Researcher: The target is a ribosomal subunit interface protein from the Bacteroidota/Chlorobiota group, with this sequence: MKTTFTARHFECSQDLKEFSLSSVEKLEQFFDKIIVCDIVLQPGQDDDNPAIAELNVKVPKTLINVKEEAPSYEQAIGTAVDTAVRQLRKYKSKHFEHY

The starting design is a 94-residue minibinder: GPPPGYPYRLLINAGKDKKIAKKVIEIAKRLFPNAKVRANMIVIRAKTEKELKEMKEKFVKEAKKELKNVKSLNEIQEGETDNLAYVNFPSKKQ

Computed backbone of the complex, before any changes:
């Protein structure tokens, strides 16, 4: 799985970048046919949920886009990964046999 | 959305070290009574770019003074882009 990381409108710490890259490894363990996972972090406009994490997960014939807002980037990434797993499960059920 | 008349903001990421984050939040609230705290993120709004830059400088100066015994203070990242100034504290525990 190819993974990219982008921080928009702020300079991201190395620790947050490493946390983000580590967090998406769960997706590849769940589905080994992922082509690309793009991670985008950016500040949001909502002062109650100032952190945005977006995942763009490219699989055969489909792009899964997840965007989550949260009080912190770590929470936003965690929620985005969980949502992506749920969408990958639906994709696998639709396009692949359970066996 | 942003409050009317306050298009600029200072975002402070207090990091994941509980002791540092608690102190960072206390400093921010003392310096800026209008600070909004959500998890480890602190949001302070400003009316002008000049006010934003002054707030960031004031916060960084005070944080370096009060946290001078913390080894990772040299790892504080700060910057500005458009309507945003940011200060990021390390995500690792000290």
């Amino acid at each position: 799985m190819k993974t990219t990381f982008t921080a928009r409108h702020f300079e991201c710490s190395q620790d947050l970048k490493e946390f983000s890259l580590s967090s998406v490894e769960k997706l590849e363990q769940f589905f080994d046919k992922i082509i690309v996972c793009d991670i985008v972090l950016q500040p949001g406009q909502d002062d109650d949920n100032p952190a945005i994490a977006e995942l763009n997960v490219k699989v055969p014939k489909t792009l899964i886009n997840v965007k989550e807002e949260a009080p912190s980037y770590e929470q936003a990434i965690g929620t985005a990964v969980d949502t992506a797993v749920r969408q990958l499960r639906k994709y696998k059920s639709k396009h692949f046999e359970h066996y | 959305g942003p409050p009317p008349g306050y298009p600029y903001r200072l975002l402070i990421n207090a990091g994941k070290d509980k002791k540092i984050a608690k102190k960072v939040i206390e400093i921010a609230k003392r310096l800026f009574p209008n600070a909004k705290v959500r998890a480890n993120m602190i949001v302070i709004r400003a009316k002008t770019e000049k006010e934003l830059k002054e707030m960031k400088e004031k916060f960084v100066k005070e944080a370096k003074k009060e946290l001078k015994n913390v080894k990772s203070l040299n790892e504080i990242q700060e910057g500005e882009t458009d309507n945003l100034a940011y200060v990021n504290f390390p995500s690792k525990k000290q």

How does it sit on the target?

Modeller: It has no reliable placement, so its contacts can't be assigned. Every structure and binding effect we discuss is computed, a plausible estimate rather than a measurement.

Researcher: The first round is S91→R, in a binder loop. Is that variant worth pursuing for binding?

Modeller: Not for binding, which is predicted to be about the same. The arginine lies against the target's D15 and F19, with a backbone hydrogen bond to D15, but these contacts bring no clear advantage. The start remains the running best.

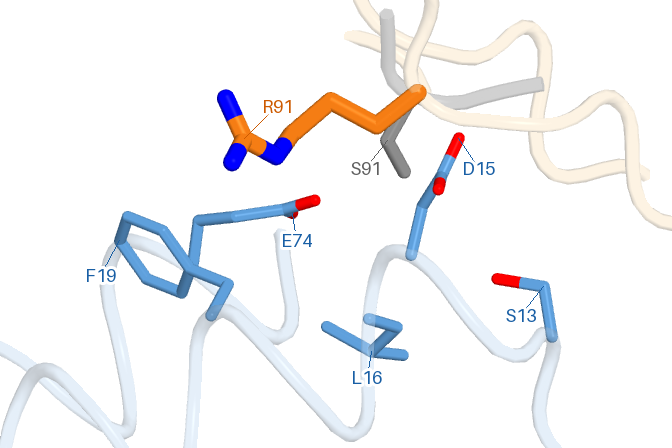
S91→R near target residues S13, D15, L16, F19 and E74, with the old side chain gray, the new one orange and the target's residues blue. Here and below, any dashes link polar atoms that lie close in one sampled model; the text counts only contacts that most of the models share.

Researcher: Does R9→S/R38→N/Y86→R, on the binder's first, second and fifth strands, do anything to binding at all?

Modeller: Yes, it weakens predicted binding, and the binder still finds no settled position. Two arginines and an aromatic ring are replaced together, so the cost can't be assigned to any one mutation.

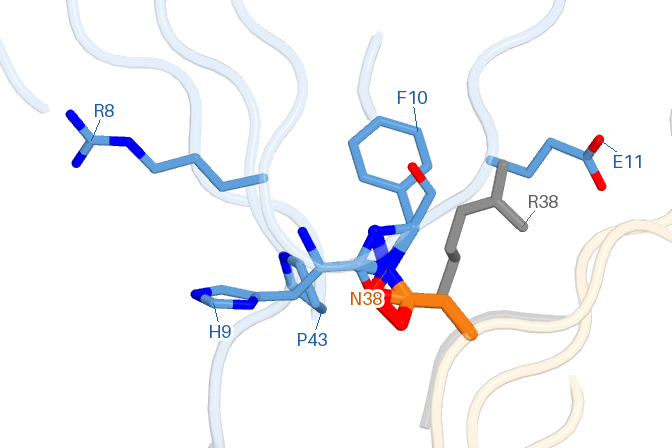
R38→N with target residues R8, H9, F10, E11 and P43.

Researcher: Should R45→M, on the binder's third strand, be considered a downgrade from the running best?

Modeller: Yes, a predicted downgrade. Methionine keeps a long side chain but gives up the positive charge. That charge may matter, though there is no dependable pose to show how.

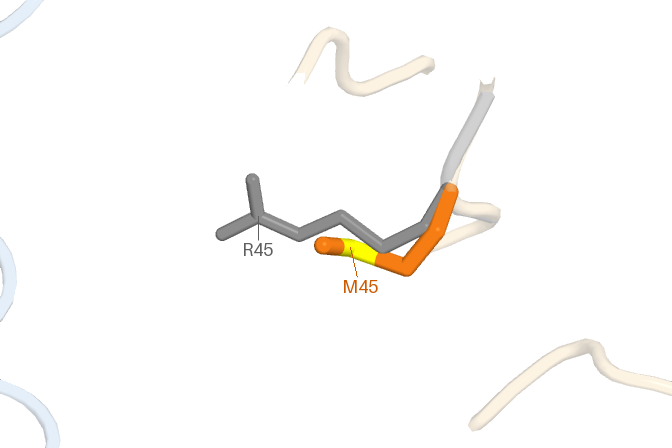
R45→M, with no target residue close enough to be drawn.

Researcher: If R9→S were made alone, on the first strand, would binding suffer?

Modeller: Yes, it is expected to suffer. The placement stays uncertain, so contacts offer no explanation, but trading this long, charged side chain for a small polar one is unfavorable by itself.

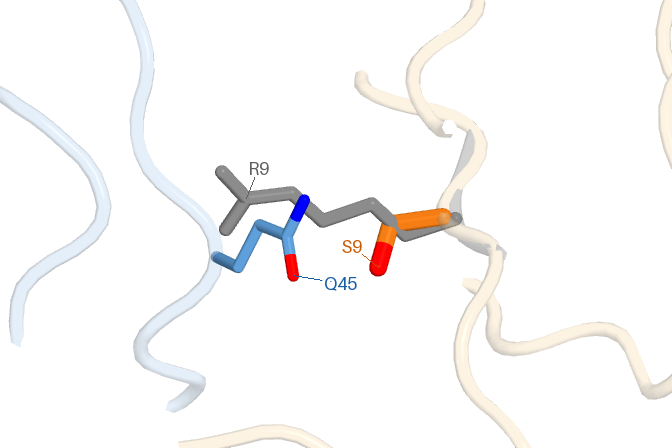
R9→S with the target's Q45.

Researcher: Is K16→M, in a binder loop, worth pursuing?

Modeller: Yes, it is predicted to bind better, and it becomes the running best. The binder now takes a definite pose, with M16 against F19 and E74 on the target's helices. Methionine is flexible like lysine but has no charged tip to keep solvated, which probably suits the phenylalanine ring and the carbon stem of the glutamate.

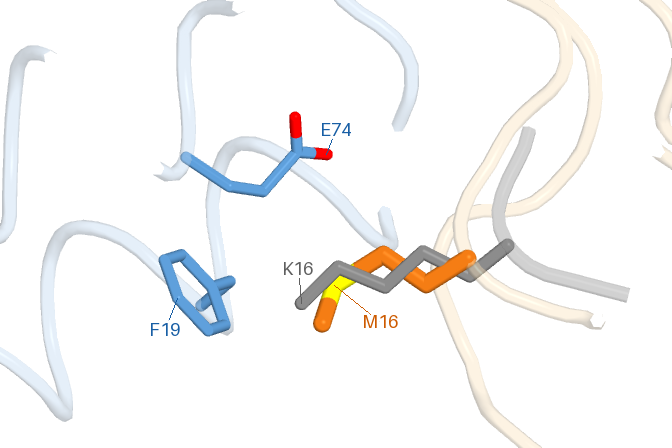
K16→M with the target's F19 and E74.

Researcher: Next is G1→I/R38→S/N88→L. In this pose the binder's G1 grazes the target's Q45. R38 rests on the target's D48 and P71, forming a salt bridge with D48, and N88, on the fifth strand, hydrogen bonds to the target backbone at E11. Does the combination affect binding?

Modeller: Yes, modelled binding weakens, and the pose becomes unreliable. Serine can't form the salt bridge and a leucine side chain can't hydrogen bond. Either loss could contribute, as could the added bulk at the terminus.

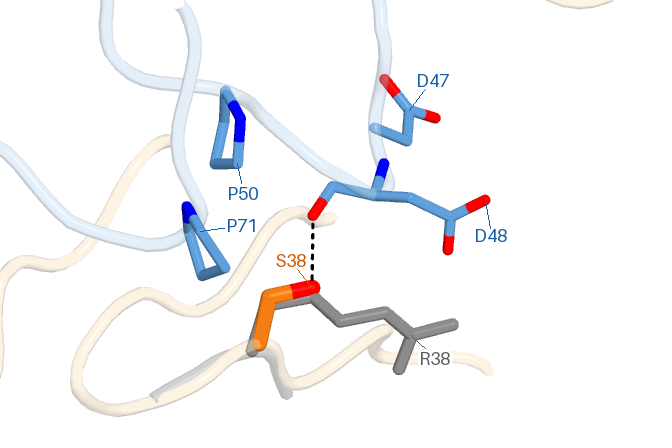
R38→S with target residues D47, D48, P50 and P71.

Researcher: R38→E changes only that partner of the target's D48 and P71. Is it a downgrade?

Modeller: Yes, a large one in the prediction, with no trustworthy pose left. The likely cause is charge reversal: a salt bridge gives way to a carboxylate facing a target loop that already carries D47 and D48. That fits the earlier losses with asparagine and serine here, although those came with other mutations.

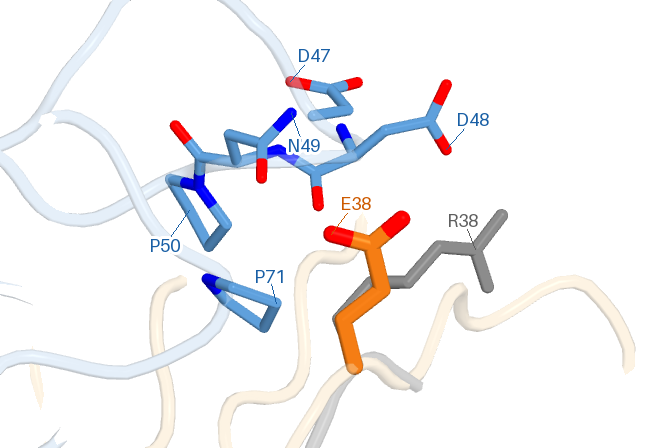
R38→E with target residues D47, D48, N49, P50 and P71.

Researcher: The binder's N13, on the first strand, only brushes the target's L16, Y73 and E74. Would binding suffer with N13→D?

Modeller: Yes, predicted binding suffers, and the binder loses its defined placement. Aspartate is nearly the same shape as asparagine, so the new negative charge close to the target's E74 is the plausible cause.

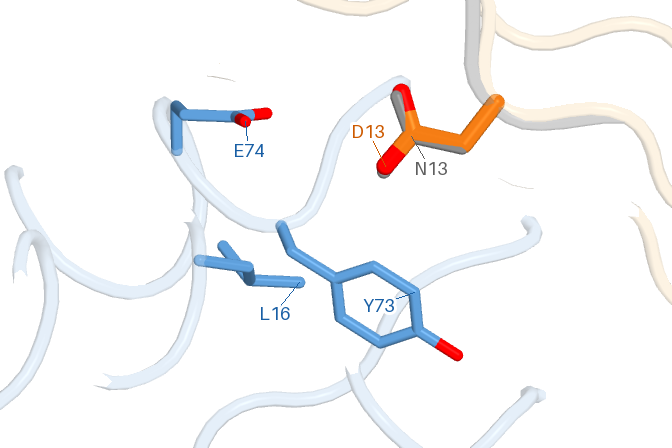
N13→D with the target's L16, Y73 and E74.

Researcher: Q77, on the binder's fourth strand, lies against the target's S13 and hydrogen bonds to its backbone. Is Q77→I worth pursuing?

Modeller: Yes, computed binding improves, and it joins M16 in the running best. Isoleucine gives up the hydrogen bond but packs against both E11 and S13 of the target, while the binder's M41 loses contact with the target's S72. Beta-branched residues favor strands, so a steadier strand and broader packing may outweigh those losses.

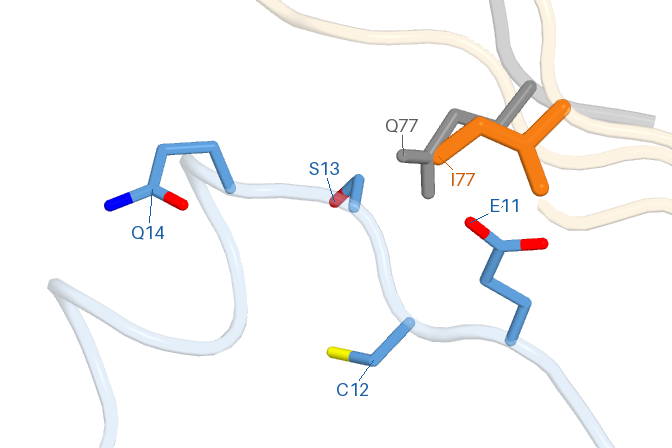
Q77→I with target residues E11, C12, S13 and Q14.

Researcher: The binder's L11, on the first strand, sits against the target's P43. Does L11→M do anything to binding?

Modeller: Yes, it strengthens predicted binding and is carried forward. Methionine reaches both P43 and P50 of the target, perhaps because its unbranched chain can stretch between the proline rings. Other contacts shift too: the binder's P90 meets the target's S13, while its A39 and S91 lose their packing against the target's P71 and D15, respectively.

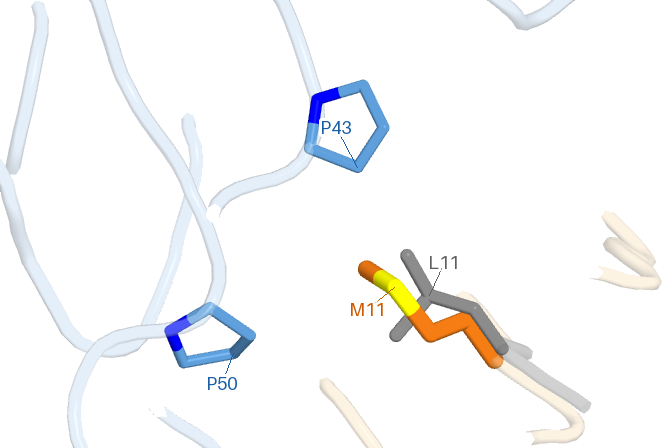
L11→M with the target's P43 and P50.

Researcher: V43, on the binder's third strand, nestles against the target's D47 and P50. Should V43→Y count as a downgrade?

Modeller: Yes, the modelled drop is large, and no clear pose survives. Tyrosine is much bigger than valine, and its ring probably can't fit where the strand meets this target loop.

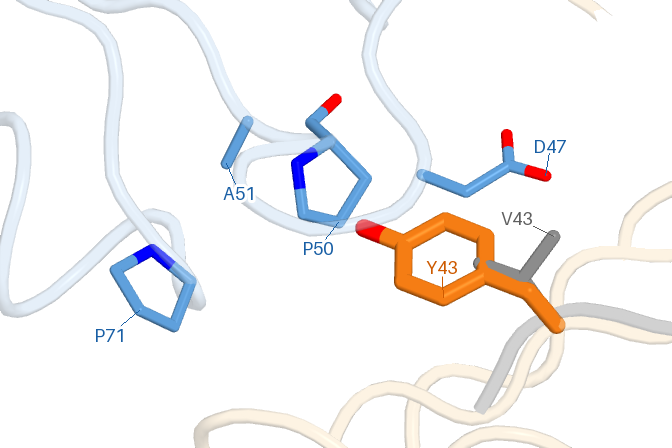
V43→Y with target residues D47, P50, A51 and P71.

Researcher: The binder's loop residue P90 now rests on the target's S13. If P90→S were made, would binding suffer?

Modeller: No, it is expected to hold steady. Serine only skims the target's S13 and D15, suggesting that neither proline's packing nor its rigidity contributes much here. The running best keeps P90.

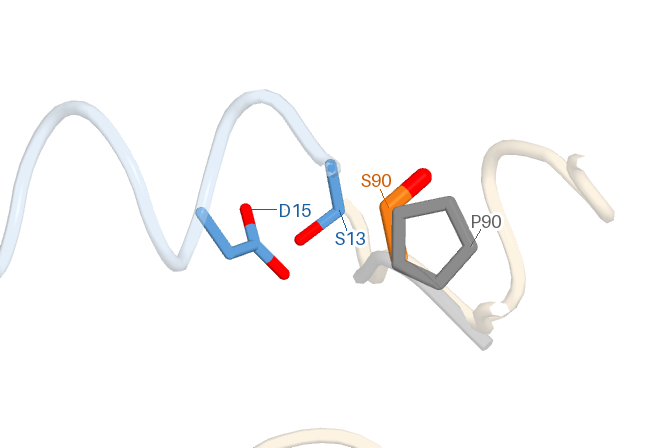
P90→S with the target's S13 and D15.

Researcher: A39, in a binder loop, has only glancing contact with the target's P71, S72 and Q75. Is A39→G worth pursuing?

Modeller: No, it is predicted to bind far worse. Glycine keeps no consistent contact with the target. Losing such light contacts hardly explains so large a drop, but glycine's extra backbone freedom might loosen the loop next to the binder's R38.

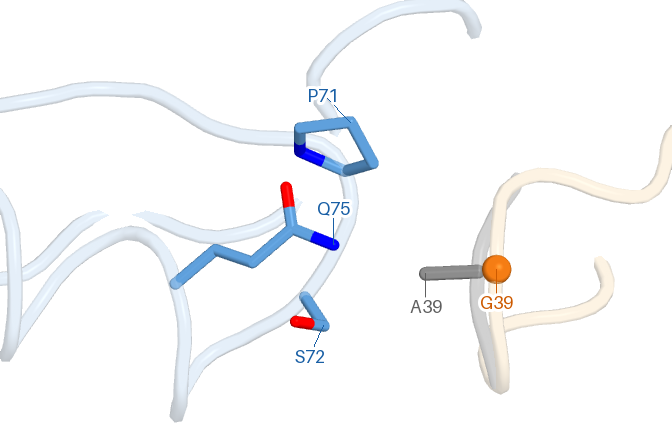
A39→G with the target's P71, S72 and Q75.

Researcher: In the running best, the binder's R45 forms a salt bridge with the target's D47. Does R45→S change binding at all?

Modeller: Yes, it sharply weakens computed binding and leaves the placement unresolved. Serine has neither the reach nor the charge to pair with D47. Since the longer methionine also fares worse than arginine, charge is probably what this position needs.

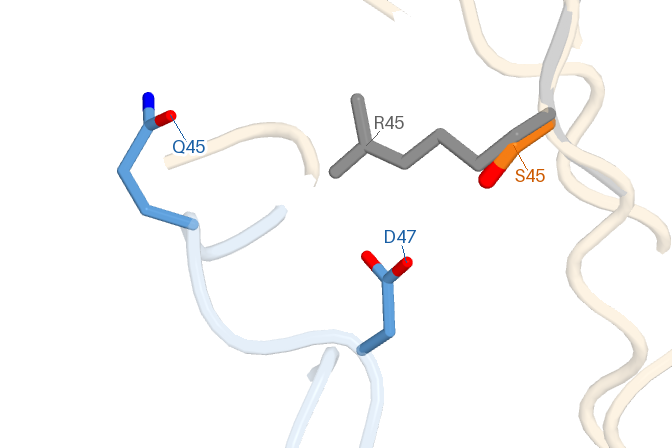
R45→S with the target's Q45 and D47.

Researcher: Consider M11→E/M16→R/I77→L. On the target, M11 contacts P43 and P50, M16 now covers D15, F19 and E74, and I77 meets E11 and S13. Is this variant a downgrade?

Modeller: Yes, a steep predicted downgrade, without a reliable pose. Glutamate puts a charge against the prolines, arginine brings one back beside F19, and leucine removes the beta branch from the strand. Any of these could hurt, and this round can't separate them.

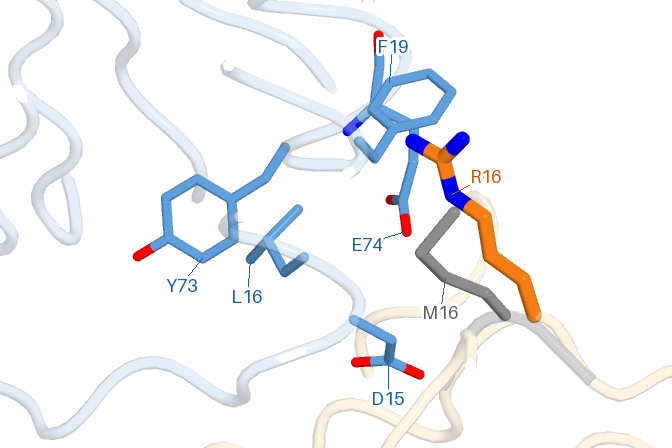
M16→R with target residues D15, L16, F19, Y73 and E74.

Researcher: The binder's loop residue N40 lightly touches the target's S72 and E74. Would N40→W make binding suffer?

Modeller: Yes, severely, according to the prediction. Tryptophan finds no lasting contact, and the binder's S91 loses a hydrogen bond to the target's D15. The bulky ring may be unable to settle beside these polar residues, disturbing the fit farther away.

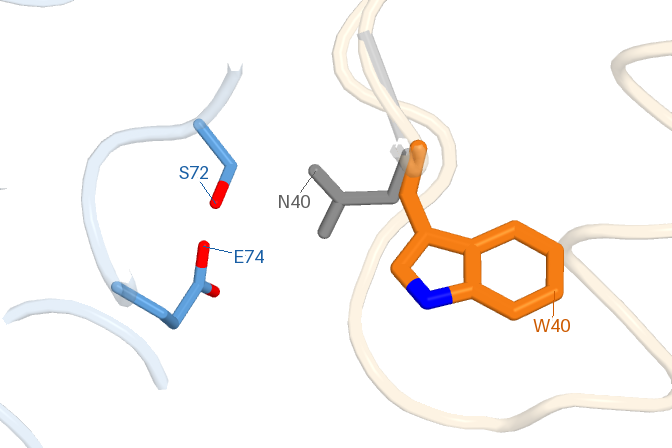
N40→W with the target's S72 and E74.

Researcher: Next is M11→L/N74→K/T81→E. The binder's M11 spans the target's P43 and P50, its loop residue N74 has no regular partner, and its T81, on the fourth strand, lies against the target's H9. Is this worth pursuing?

Modeller: Yes, it is predicted to bind better, and all three mutations enter the running best. E81 keeps the packing against H9 and adds a hydrogen bond to it. L11 keeps only P43, K74 makes no stable contact, and the binder's A39 settles back onto the target's P71. The new bond to histidine is an appealing explanation, especially as methionine beats leucine when compared alone, but no mutation here can be credited separately.

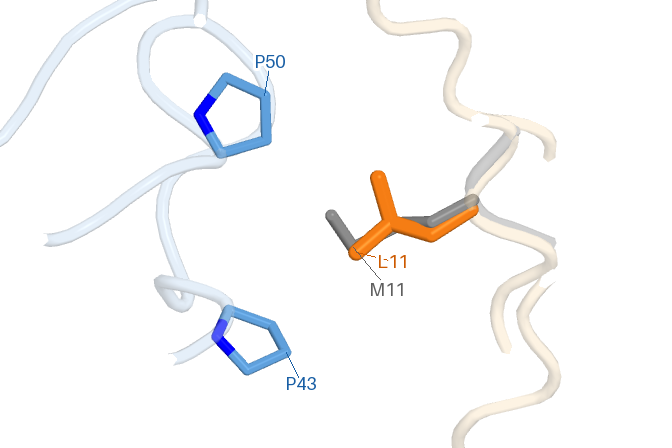
M11→L with the target's P43 and P50.

Researcher: What about N13→H/A39→E/L84→I? The binder's N13 grazes the target's L16 and Y73, A39 rests on the target's P71, and L84, on the fifth strand, meets the target's P43. Does this do anything to binding?

Modeller: Not really, it is neutral in the prediction, so the running best stands. H13 hydrogen bonds to the target's E74. E39 lies along the target's P71, S72 and Q75, hydrogen bonding to S72. I84 keeps P43, and the binder's M16 gains the target's L16. The new bonds may only repay the cost of stripping water from polar groups, or the mutations may offset one another.

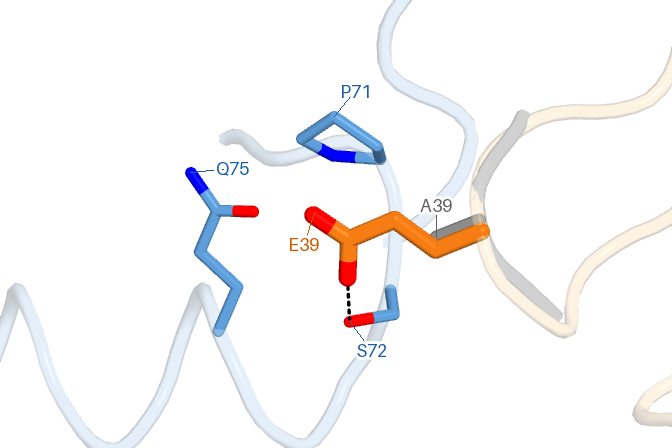
A39→E with the target's P71, S72 and Q75.

Researcher: The binder's M16 lies across the target's D15, F19 and E74. Should M16→H be considered a downgrade?

Modeller: Yes, a computed downgrade. Histidine keeps D15 and E74 and hydrogen bonds to E74, but loses F19. Elsewhere, the binder's R9 picks up the target's Q45, and its S91 loses the hydrogen bond to D15. Nonpolar packing against F19 seems more valuable than the new polar bond, which also fits methionine's advantage over lysine.

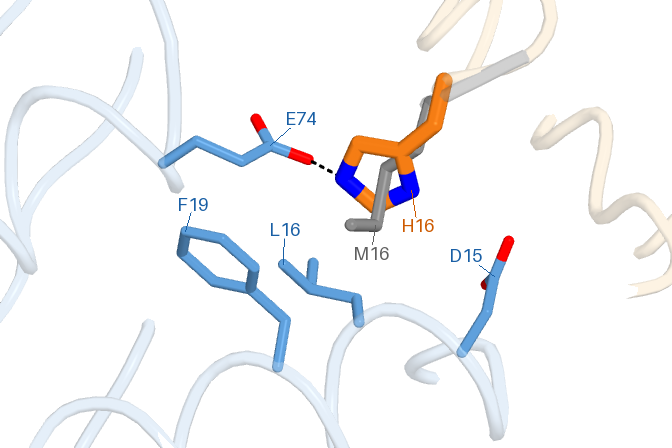
M16→H with target residues D15, L16, F19 and E74.

Researcher: Which design is best overall?

Modeller: The one carrying K16→M/N74→K/Q77→I/T81→E, with leucine back at position 11. It has a confidently modelled interface and is predicted to bind far better than the start. Its sequence is: GPPPGYPYRLLINAGMDKKIAKKVIEIAKRLFPNAKVRANMIVIRAKTEKELKEMKEKFVKEAKKELKNVKSLKEIIEGEEDNLAYVNFPSKKQ

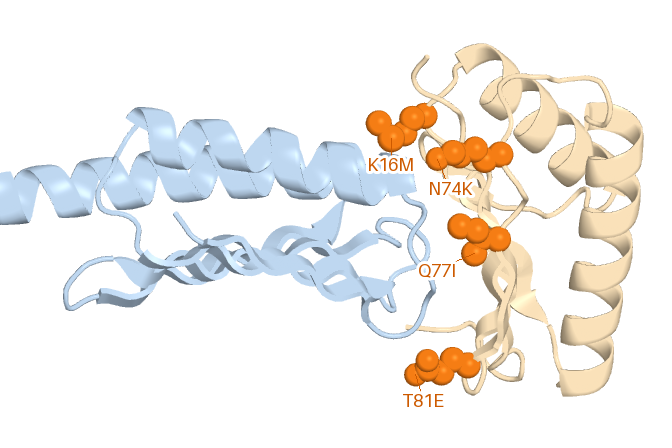
The whole final complex, with the target pale blue, the binder pale orange and the side chains that differ from the start as orange spheres.

Researcher: So what does this target want from a binder?

Modeller: The predictions favor positive charge facing the target's acidic loop, where the binder's K36 and R38 pair with D48 and its R45 pairs with D47. They also favor nonpolar side chains of moderate size: methionine at 16 against the target's F19, isoleucine at 77 against E11 and S13, compact valine at 43 against D47 and P50, and leucine or methionine at 11 against P43.

Hydrogen bonds complete the modelled interface, from the binder's R9 to the target backbone at G44, from Y86 and N88 to the backbone at E11, and from E81 to the target's H9. Of those binder positions, only 9 is varied alone.

The predictions disfavor removing the arginines at binder positions 9, 38 and 45, placing an acid at 13 or 38, putting bulky aromatics at 40 or 43, using glycine at 39, or making 16 polar or charged. Extra contacts alone are no assurance of better predicted binding.